Engineer: The target is a bacterial peptidylprolyl isomerase: MRASHILLEHKMKWPPSKQRHHRSQDDAERTMLEVRSRIVDGESFSDLAQTYSDCSSRSDGGDLGRFSHGQMVRKFSDAAFALEVGELSNLVHTEFGVHLILRTE

The starting nanobody, numbered sequentially along its chain, is: QVQLVESGGGLVQPGGSLRLSCAASGSVFNILRMGWYRQAPGEQRESVASMYNFGTTYYADSVKGRFTISRDNAKNTVALQMNSLKPEDTAVYYCHAVQEKGGPGYQYWGQGTQVTVSS

Co-folded model of the target and the binder:
């Protein structure tokens, strides 16, 4: 399959010196729900990925390229492979933060 | 790509010890977490122990106090010291790694090594 994603990182249950973001999980979820609503209303997933995503794939509009089942971490892979082509996911949580996934192939 | 190669499996008596080792090779940057899963015949694969590159560890309740995970970040190796082994620990043990690589996190699996604890 092929998919794009937007990642919002947030504070994790890690030592304080290993935190990469100050954003709470609740704030990340609220922001991602707003982003999701804007995509549903017709804004470009790619443009919103470039604006909001904490993942380096943001420079490619969130595009992850092709991948097989089990190549990504389980929660992401299970959510992505449950999508139909063209479908936008609900919020997906991993140890990296909260994701929004668009299946493109 | 990351390749994981396990070693150290074998046959031991109950109460014995084994040390499993795993080396990661290939594109080994940002290996966030390394660890061990096991699968006995007819059972689901279960997490045994894992360790982040910053030192935080996880252990399954069934192995706490008996197993110790360690990791060498410079060599990209992980080891599992298994003490006080029981017949219930008999399984194929798989090395597992999670890499942070511009995405949601990539995971990799070794081919597995058999651990057999029999009286």
């Amino acid at each position: 399959m092929r998919a794009s994603h937007i990642l919002l990182e947030h504070k994790m249950k890690w030592p304080p010196s290993k935190q990469r973001h100050h954003r709470s999980q609740d704030d990340a979820e609220r922001t991602m729900l707003e982003v999701r609503s804007r995509i549903v209303d017709g804004e470009s997933f790619s443009d919103l990925a470039q604006t909001y995503s904490d993942c380096s794939s943001r420079s490619d509009g969130g595009d992850l390229g092709r991948f097989s089942h089990g190549q990504m971490v389980r929660k992401f892979s299970d959510a992505a492979f449950a999508l139909e082509v063209g479908e936008l996911s609900n919020l997906v949580h991993t140890e990296f933060g909260v994701h929004l996934i668009l299946r493109t192939e | 790509q990351v390749q994981l190669v396990e070693s150290g499996g074998g046959l031991v008596q109950p109460g014995g010890s084994l040390r499993l080792s795993c080396a990661a090779s290939g594109s080994v940057f940002n290996i966030l977490r390394m660890g061990w899963y096991r699968q006995a015949p007819g059972e689901q694969r279960e997490s045994v122990a894992s360790m982040y590159n910053f030192g935080t560890t996880y252990y399954a309740d069934s192995v706490k106090g008996r197993f110790t995970i360690s990791r060498d970040n410079a060599k990209n190796t992980v080891a599992l010291q298994m003490n006080s082994l029981k017949p219930e620990d008999t399984a194929v043990y798989y090395c597992h790694a999670v890499q942070e690589k511009g995405g949601p996190g990539y995971q990799y699996w070794g081919q597995g090594t058999q651990v057999t604890v029999s009286s």

Analyst: All structures and outcomes here are model predictions, untested by experiment.

Engineer: Does F54Q, in the binder's CDR2, help or hurt?

Analyst: It is predicted to hurt. F54 rests against the target's W14, P15 and K18, and with glutamine the binder cannot be placed reliably. That patch probably prefers a ring to a polar amide.

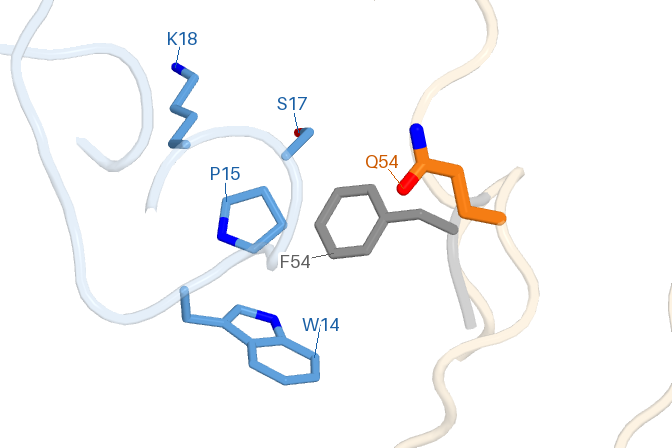
F54Q near target W14, P15 and K18, with the old side chain gray, the new orange and target residues blue. The close-ups each come from a single predicted structure, whose polar contacts are dashed; the discussion ignores those that don't recur across predictions.

Engineer: Does G103D, in CDR3, gain or lose affinity?

Analyst: It loses predicted affinity. G103 only grazes the target's H5, C55 and L64, and the variant has no dependable pose. There may be little room for a charged side chain.

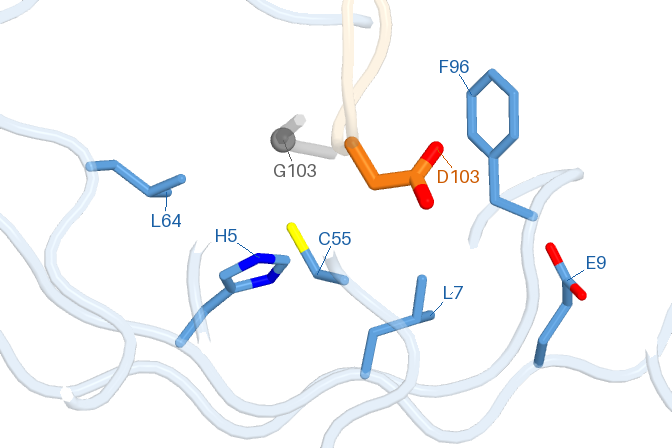
G103D near target H5, C55 and L64.

Engineer: Is F54S beneficial, detrimental or neutral?

Analyst: Detrimental, as modelled, so the start remains the running best. The pose again becomes uncertain. Like glutamine, serine presumably cannot replace a broad nonpolar face against the target's W14 and P15.

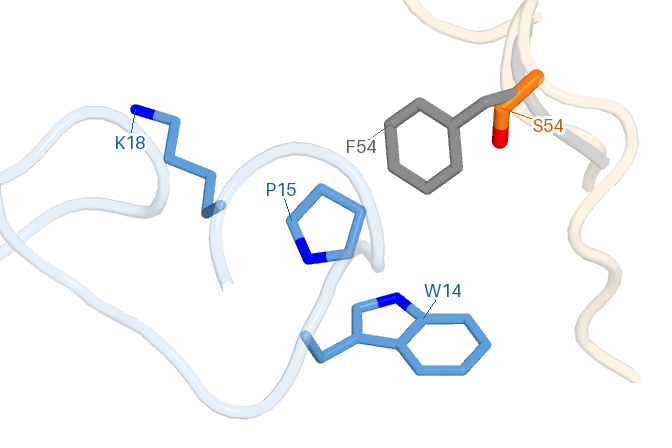
F54S near target W14, P15 and K18.

Engineer: How does predicted affinity change with V28T+N30D+E100R?

Analyst: It rises, making this the running best. In CDR3, E100 paired with the target's R20 but sat near its like-charged E9. R100 bridges to E9, keeps touching F96 and adds W14, though it lies near R20. In CDR1, D30 now pairs with R20, while position 28 has no lasting contact either way. The charges seem better matched, but this step cannot apportion the credit.

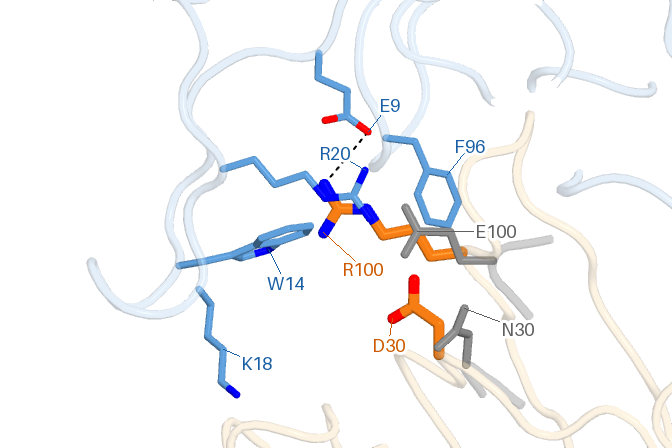
E100R and N30D near target E9, R20 and F96.

Engineer: What does L32Y, in CDR1, do to binding?

Analyst: Improvement, as predicted, and it joins the running best. Leucine touched the target's W14 and F96. Tyrosine touches only F96, while the binder's T56 picks up W14. Pairing aromatic rings may help, though the contacts leave the cause open.

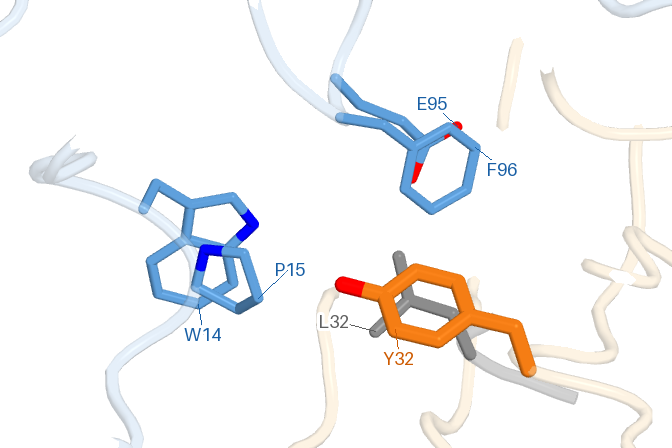
L32Y near target W14 and F96.

Engineer: Does R33F, next door, help or hurt?

Analyst: It hurts badly in the prediction. R33 forms a salt bridge with the target's E95, which phenylalanine merely brushes. A new backbone hydrogen bond from the binder's G102 to the target's S56 apparently cannot replace the charge pair.

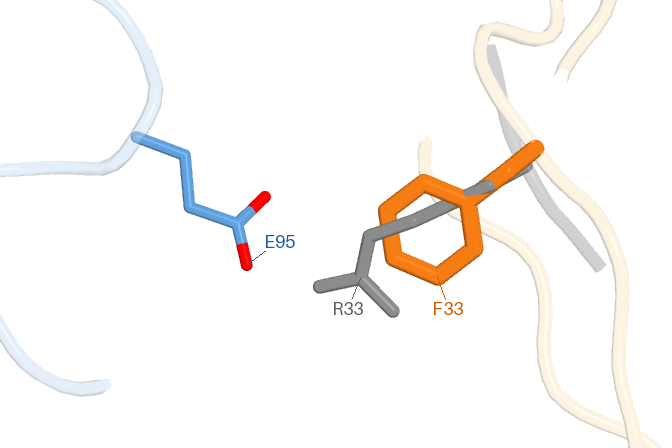
R33F beside target E95.

Engineer: Does F29D+Y32L+N53S gain or lose affinity?

Analyst: It is expected to lose affinity. Positions 29 and 53 have no stable target contact before or after. L32 regains the target's W14, and the binder's CDR2 contacts rearrange, with T56 leaving W14. Undoing the favorable tyrosine is a plausible cause, but it is not isolated.

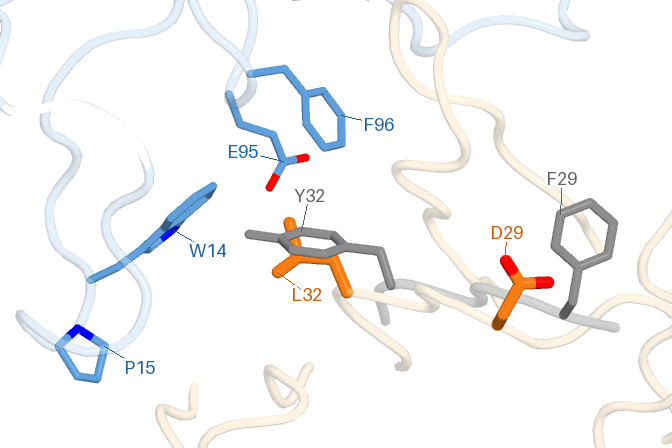
Y32L and F29D, with target W14 and F96.

Engineer: Which label suits R100N: beneficial, detrimental or neutral?

Analyst: Detrimental, by prediction. Asparagine still meets the target's F96, but it is short and uncharged, and the salt bridge to E9 disappears. The binder's Y106 also leaves the target's Q71.

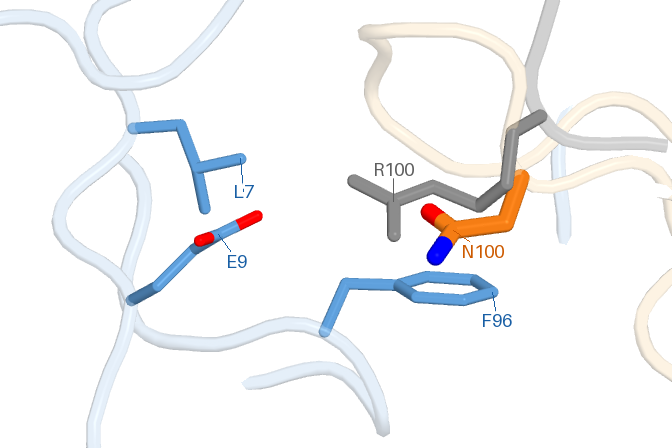
R100N near target E9 and F96.

Engineer: What happens to predicted affinity with R100V?

Analyst: It falls. Valine lies against the target's M12 and F96 but cannot pair with E9, and the binder's Y32 loses F96. Nonpolar contact seems a poor trade for the charge, even with the binder's G102 backbone now bonding to E9.

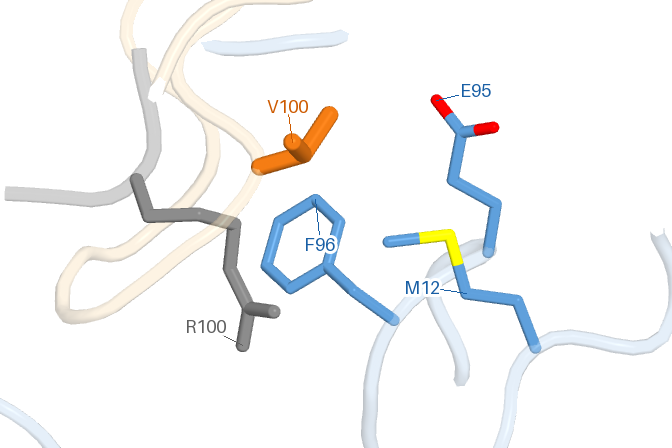
R100V near target M12 and F96, with the old binder laid onto the new pose.

Engineer: What is the verdict on Y32W+Y52F+T57I?

Analyst: Decline, as computed. W32 keeps the target's F96 and adds a hydrogen bond to E95. In CDR2, F52 keeps the target's P15 but, lacking a hydroxyl, loses the hydrogen bond to W14. Position 57 skims W14 either way. The lost bond may matter, but the three effects are entangled.

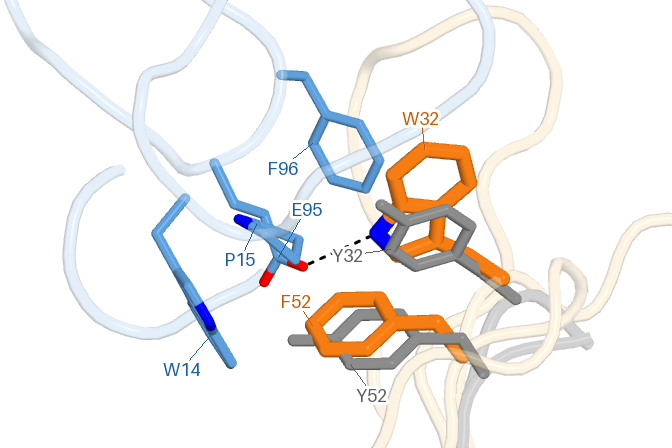
Y32W and Y52F near target W14, P15, E95 and F96.

Engineer: Does Q107D, in CDR3, help or hurt?

Analyst: It is predicted to hurt greatly. Q107 hydrogen-bonds to the backbone of the target's G70, Q71 and M72, and lies against M72 and V73. Aspartate holds none of these contacts. It is shorter and lacks glutamine's hydrogen-donating amide, which probably undoes this anchor.

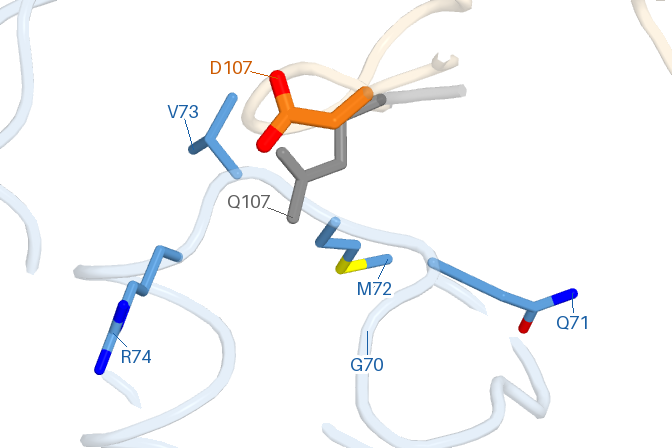
Q107D near target G70, Q71, M72 and V73.

Engineer: Is affinity gained or lost with Y32F+R100I+Y106S?

Analyst: Much predicted affinity is lost, and no trustworthy pose emerges. The substitutions remove the charge that pairs with the target's E9, the ring against its Q71 and M72, and the hydroxyl of the binder's Y32. Their separate shares are unknown.

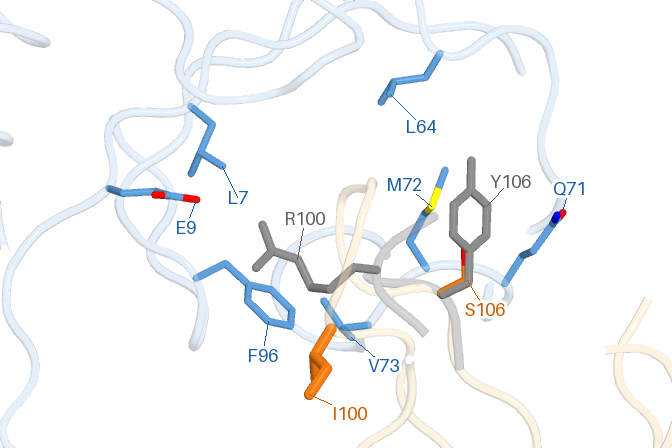
R100I and Y106S near target E9, Q71, M72 and F96, with the variant laid onto the earlier pose.

Engineer: Is P104H, in CDR3, beneficial, detrimental or neutral?

Analyst: Strongly detrimental, as modelled. Proline nestles among the target's H5, L64, M72 and F76, while histidine keeps only L64 and M72. A compact, nonpolar ring probably fits this pocket better, and may also stiffen the loop.

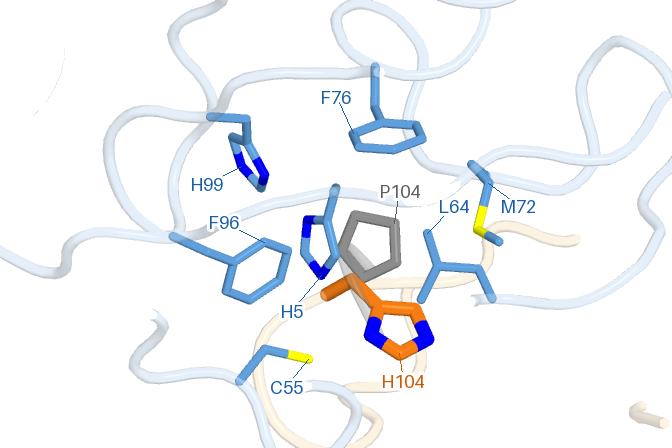
P104H near target H5, L64, M72 and F76.

Engineer: How does predicted affinity respond to G105S?

Analyst: It falls steeply. G105 makes a backbone-to-backbone hydrogen bond with the target's V73, and the serine variant cannot be placed with confidence. Serine has the same backbone groups, so the likely problem is crowding, or a loop shape that needs glycine.

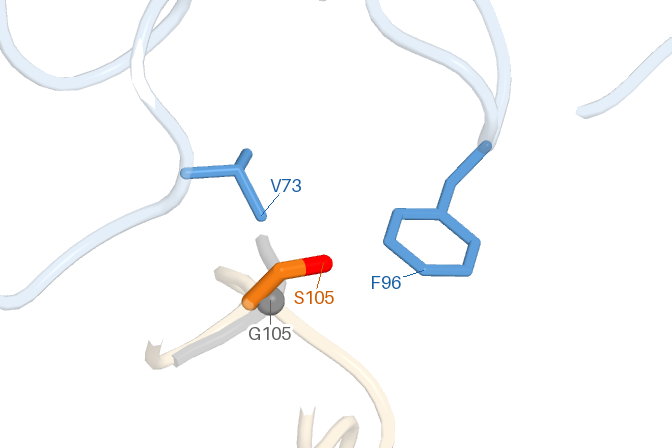
G105S near target V73 and F96, with the variant laid onto the earlier pose.

Engineer: How does R100T affect binding?

Analyst: Decline is the prediction. Threonine keeps the target's F96 but forfeits the E9 salt bridge, as asparagine and valine do. The binder's G102 gains backbone bonds to the target's E9 and S56, while the binder's Y32, T56 and V98 each lose contact with a target residue.

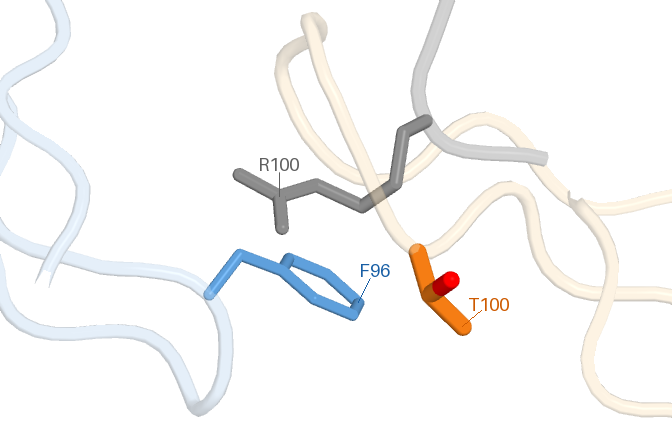
R100T beside target F96, with the old binder laid onto the new pose.

Engineer: Does Y32L+R100E+G102K help or hurt?

Analyst: It hurts severely in the model, leaving the pose unresolved. Besides removing the binder's Y32, it restores an acid near the target's E9 and puts a long lysine where glycine skimmed the target's C55, S56, S57 and L64. Any of these could contribute.

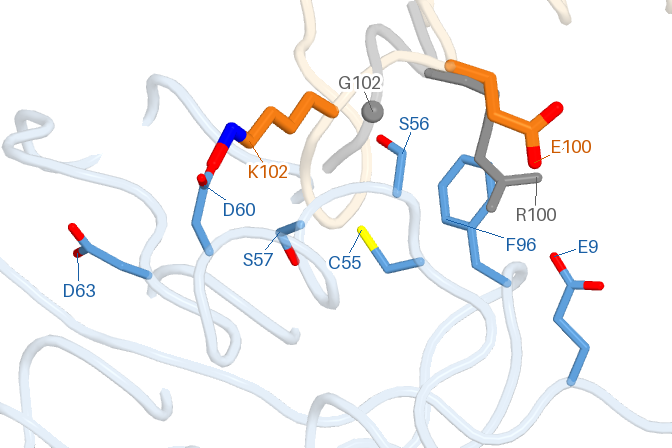
G102K and R100E near target E9, C55, S56 and S57.

Engineer: Does F29D alone gain or lose affinity?

Analyst: It gains predicted affinity and joins the running best. Neither residue at this CDR1 position stays in touch with the target, so the contacts do not explain the gain. The earlier decline with F29D therefore probably came from its companions, Y32L and N53S.

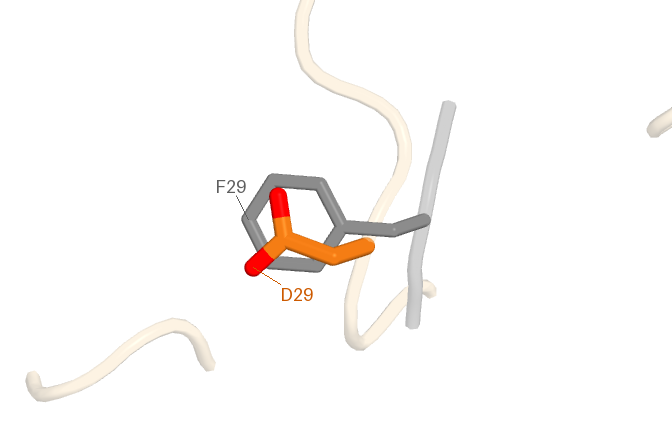
F29D, with no target residue close enough to draw.

Engineer: Is Y32L+N53D+Y58D beneficial, detrimental or neutral?

Analyst: Detrimental, by prediction. D53 gains a salt bridge to the target's K18, and L32 touches W14 and F96. But D58 gives up tyrosine's contact with W14, and the binder's Y52 and T56 lose W14 too. That disruption may outweigh the new bridge, though no substitution is isolated.

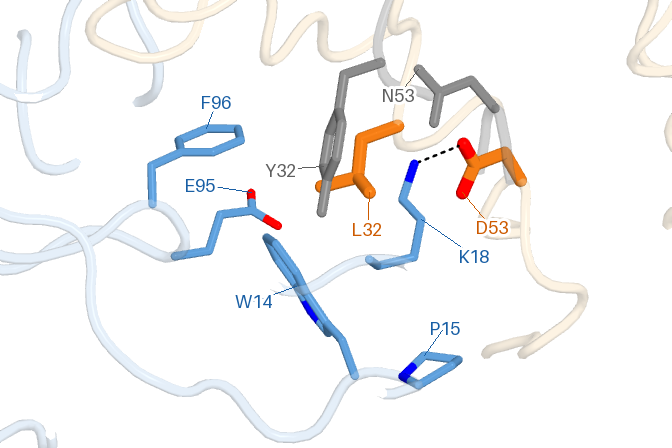
Y32L and N53D near target W14, K18 and F96.

Engineer: Which design comes out best overall?

Analyst: The one carrying V28T+F29D+N30D+L32Y+E100R. Its predicted binding is far better than the start's, with moderate confidence in the interface: QVQLVESGGGLVQPGGSLRLSCAASGSTDDIYRMGWYRQAPGEQRESVASMYNFGTTYYADSVKGRFTISRDNAKNTVALQMNSLKPEDTAVYYCHAVQRKGGPGYQYWGQGTQVTVSS

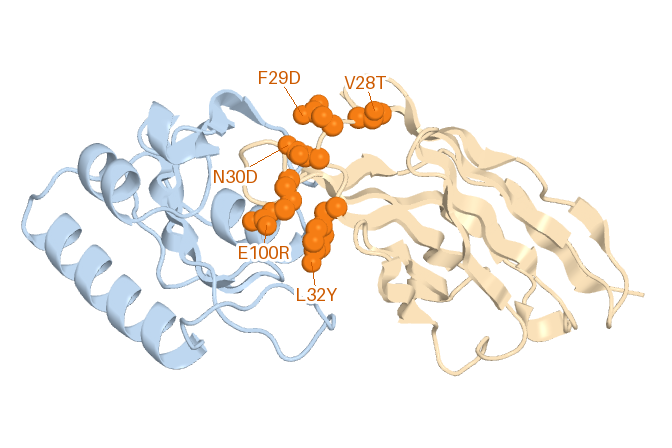
The final complex, with the target pale blue, the binder pale orange and side chains that differ from the start as orange spheres.

Engineer: What does this target want from a binder?

Analyst: The predictions favor a CDR3 with compact proline at 104 for the pocket of the target's H5, L64, M72 and F76, glycines at 103 and 105, and glutamine at 107 to bond with the target's backbone from G70 to M72. They favor arginines at 33 and 100, facing the target's E95 and E9, and tyrosine at 32 against F96, which the binder's V98 also touches. In CDR2, phenylalanine is preferred at 54, and the tyrosines at 52 and 58 look worth keeping beside the target's W14 and P15, though they change only in combinations. Away from the contacts, aspartate at 29 is favored.

The predictions argue against neutralizing either arginine, putting glutamine or serine at 54, enlarging positions 103 to 105, or shortening Q107 to an acid. New contacts elsewhere do not make up for losing either arginine's salt bridge.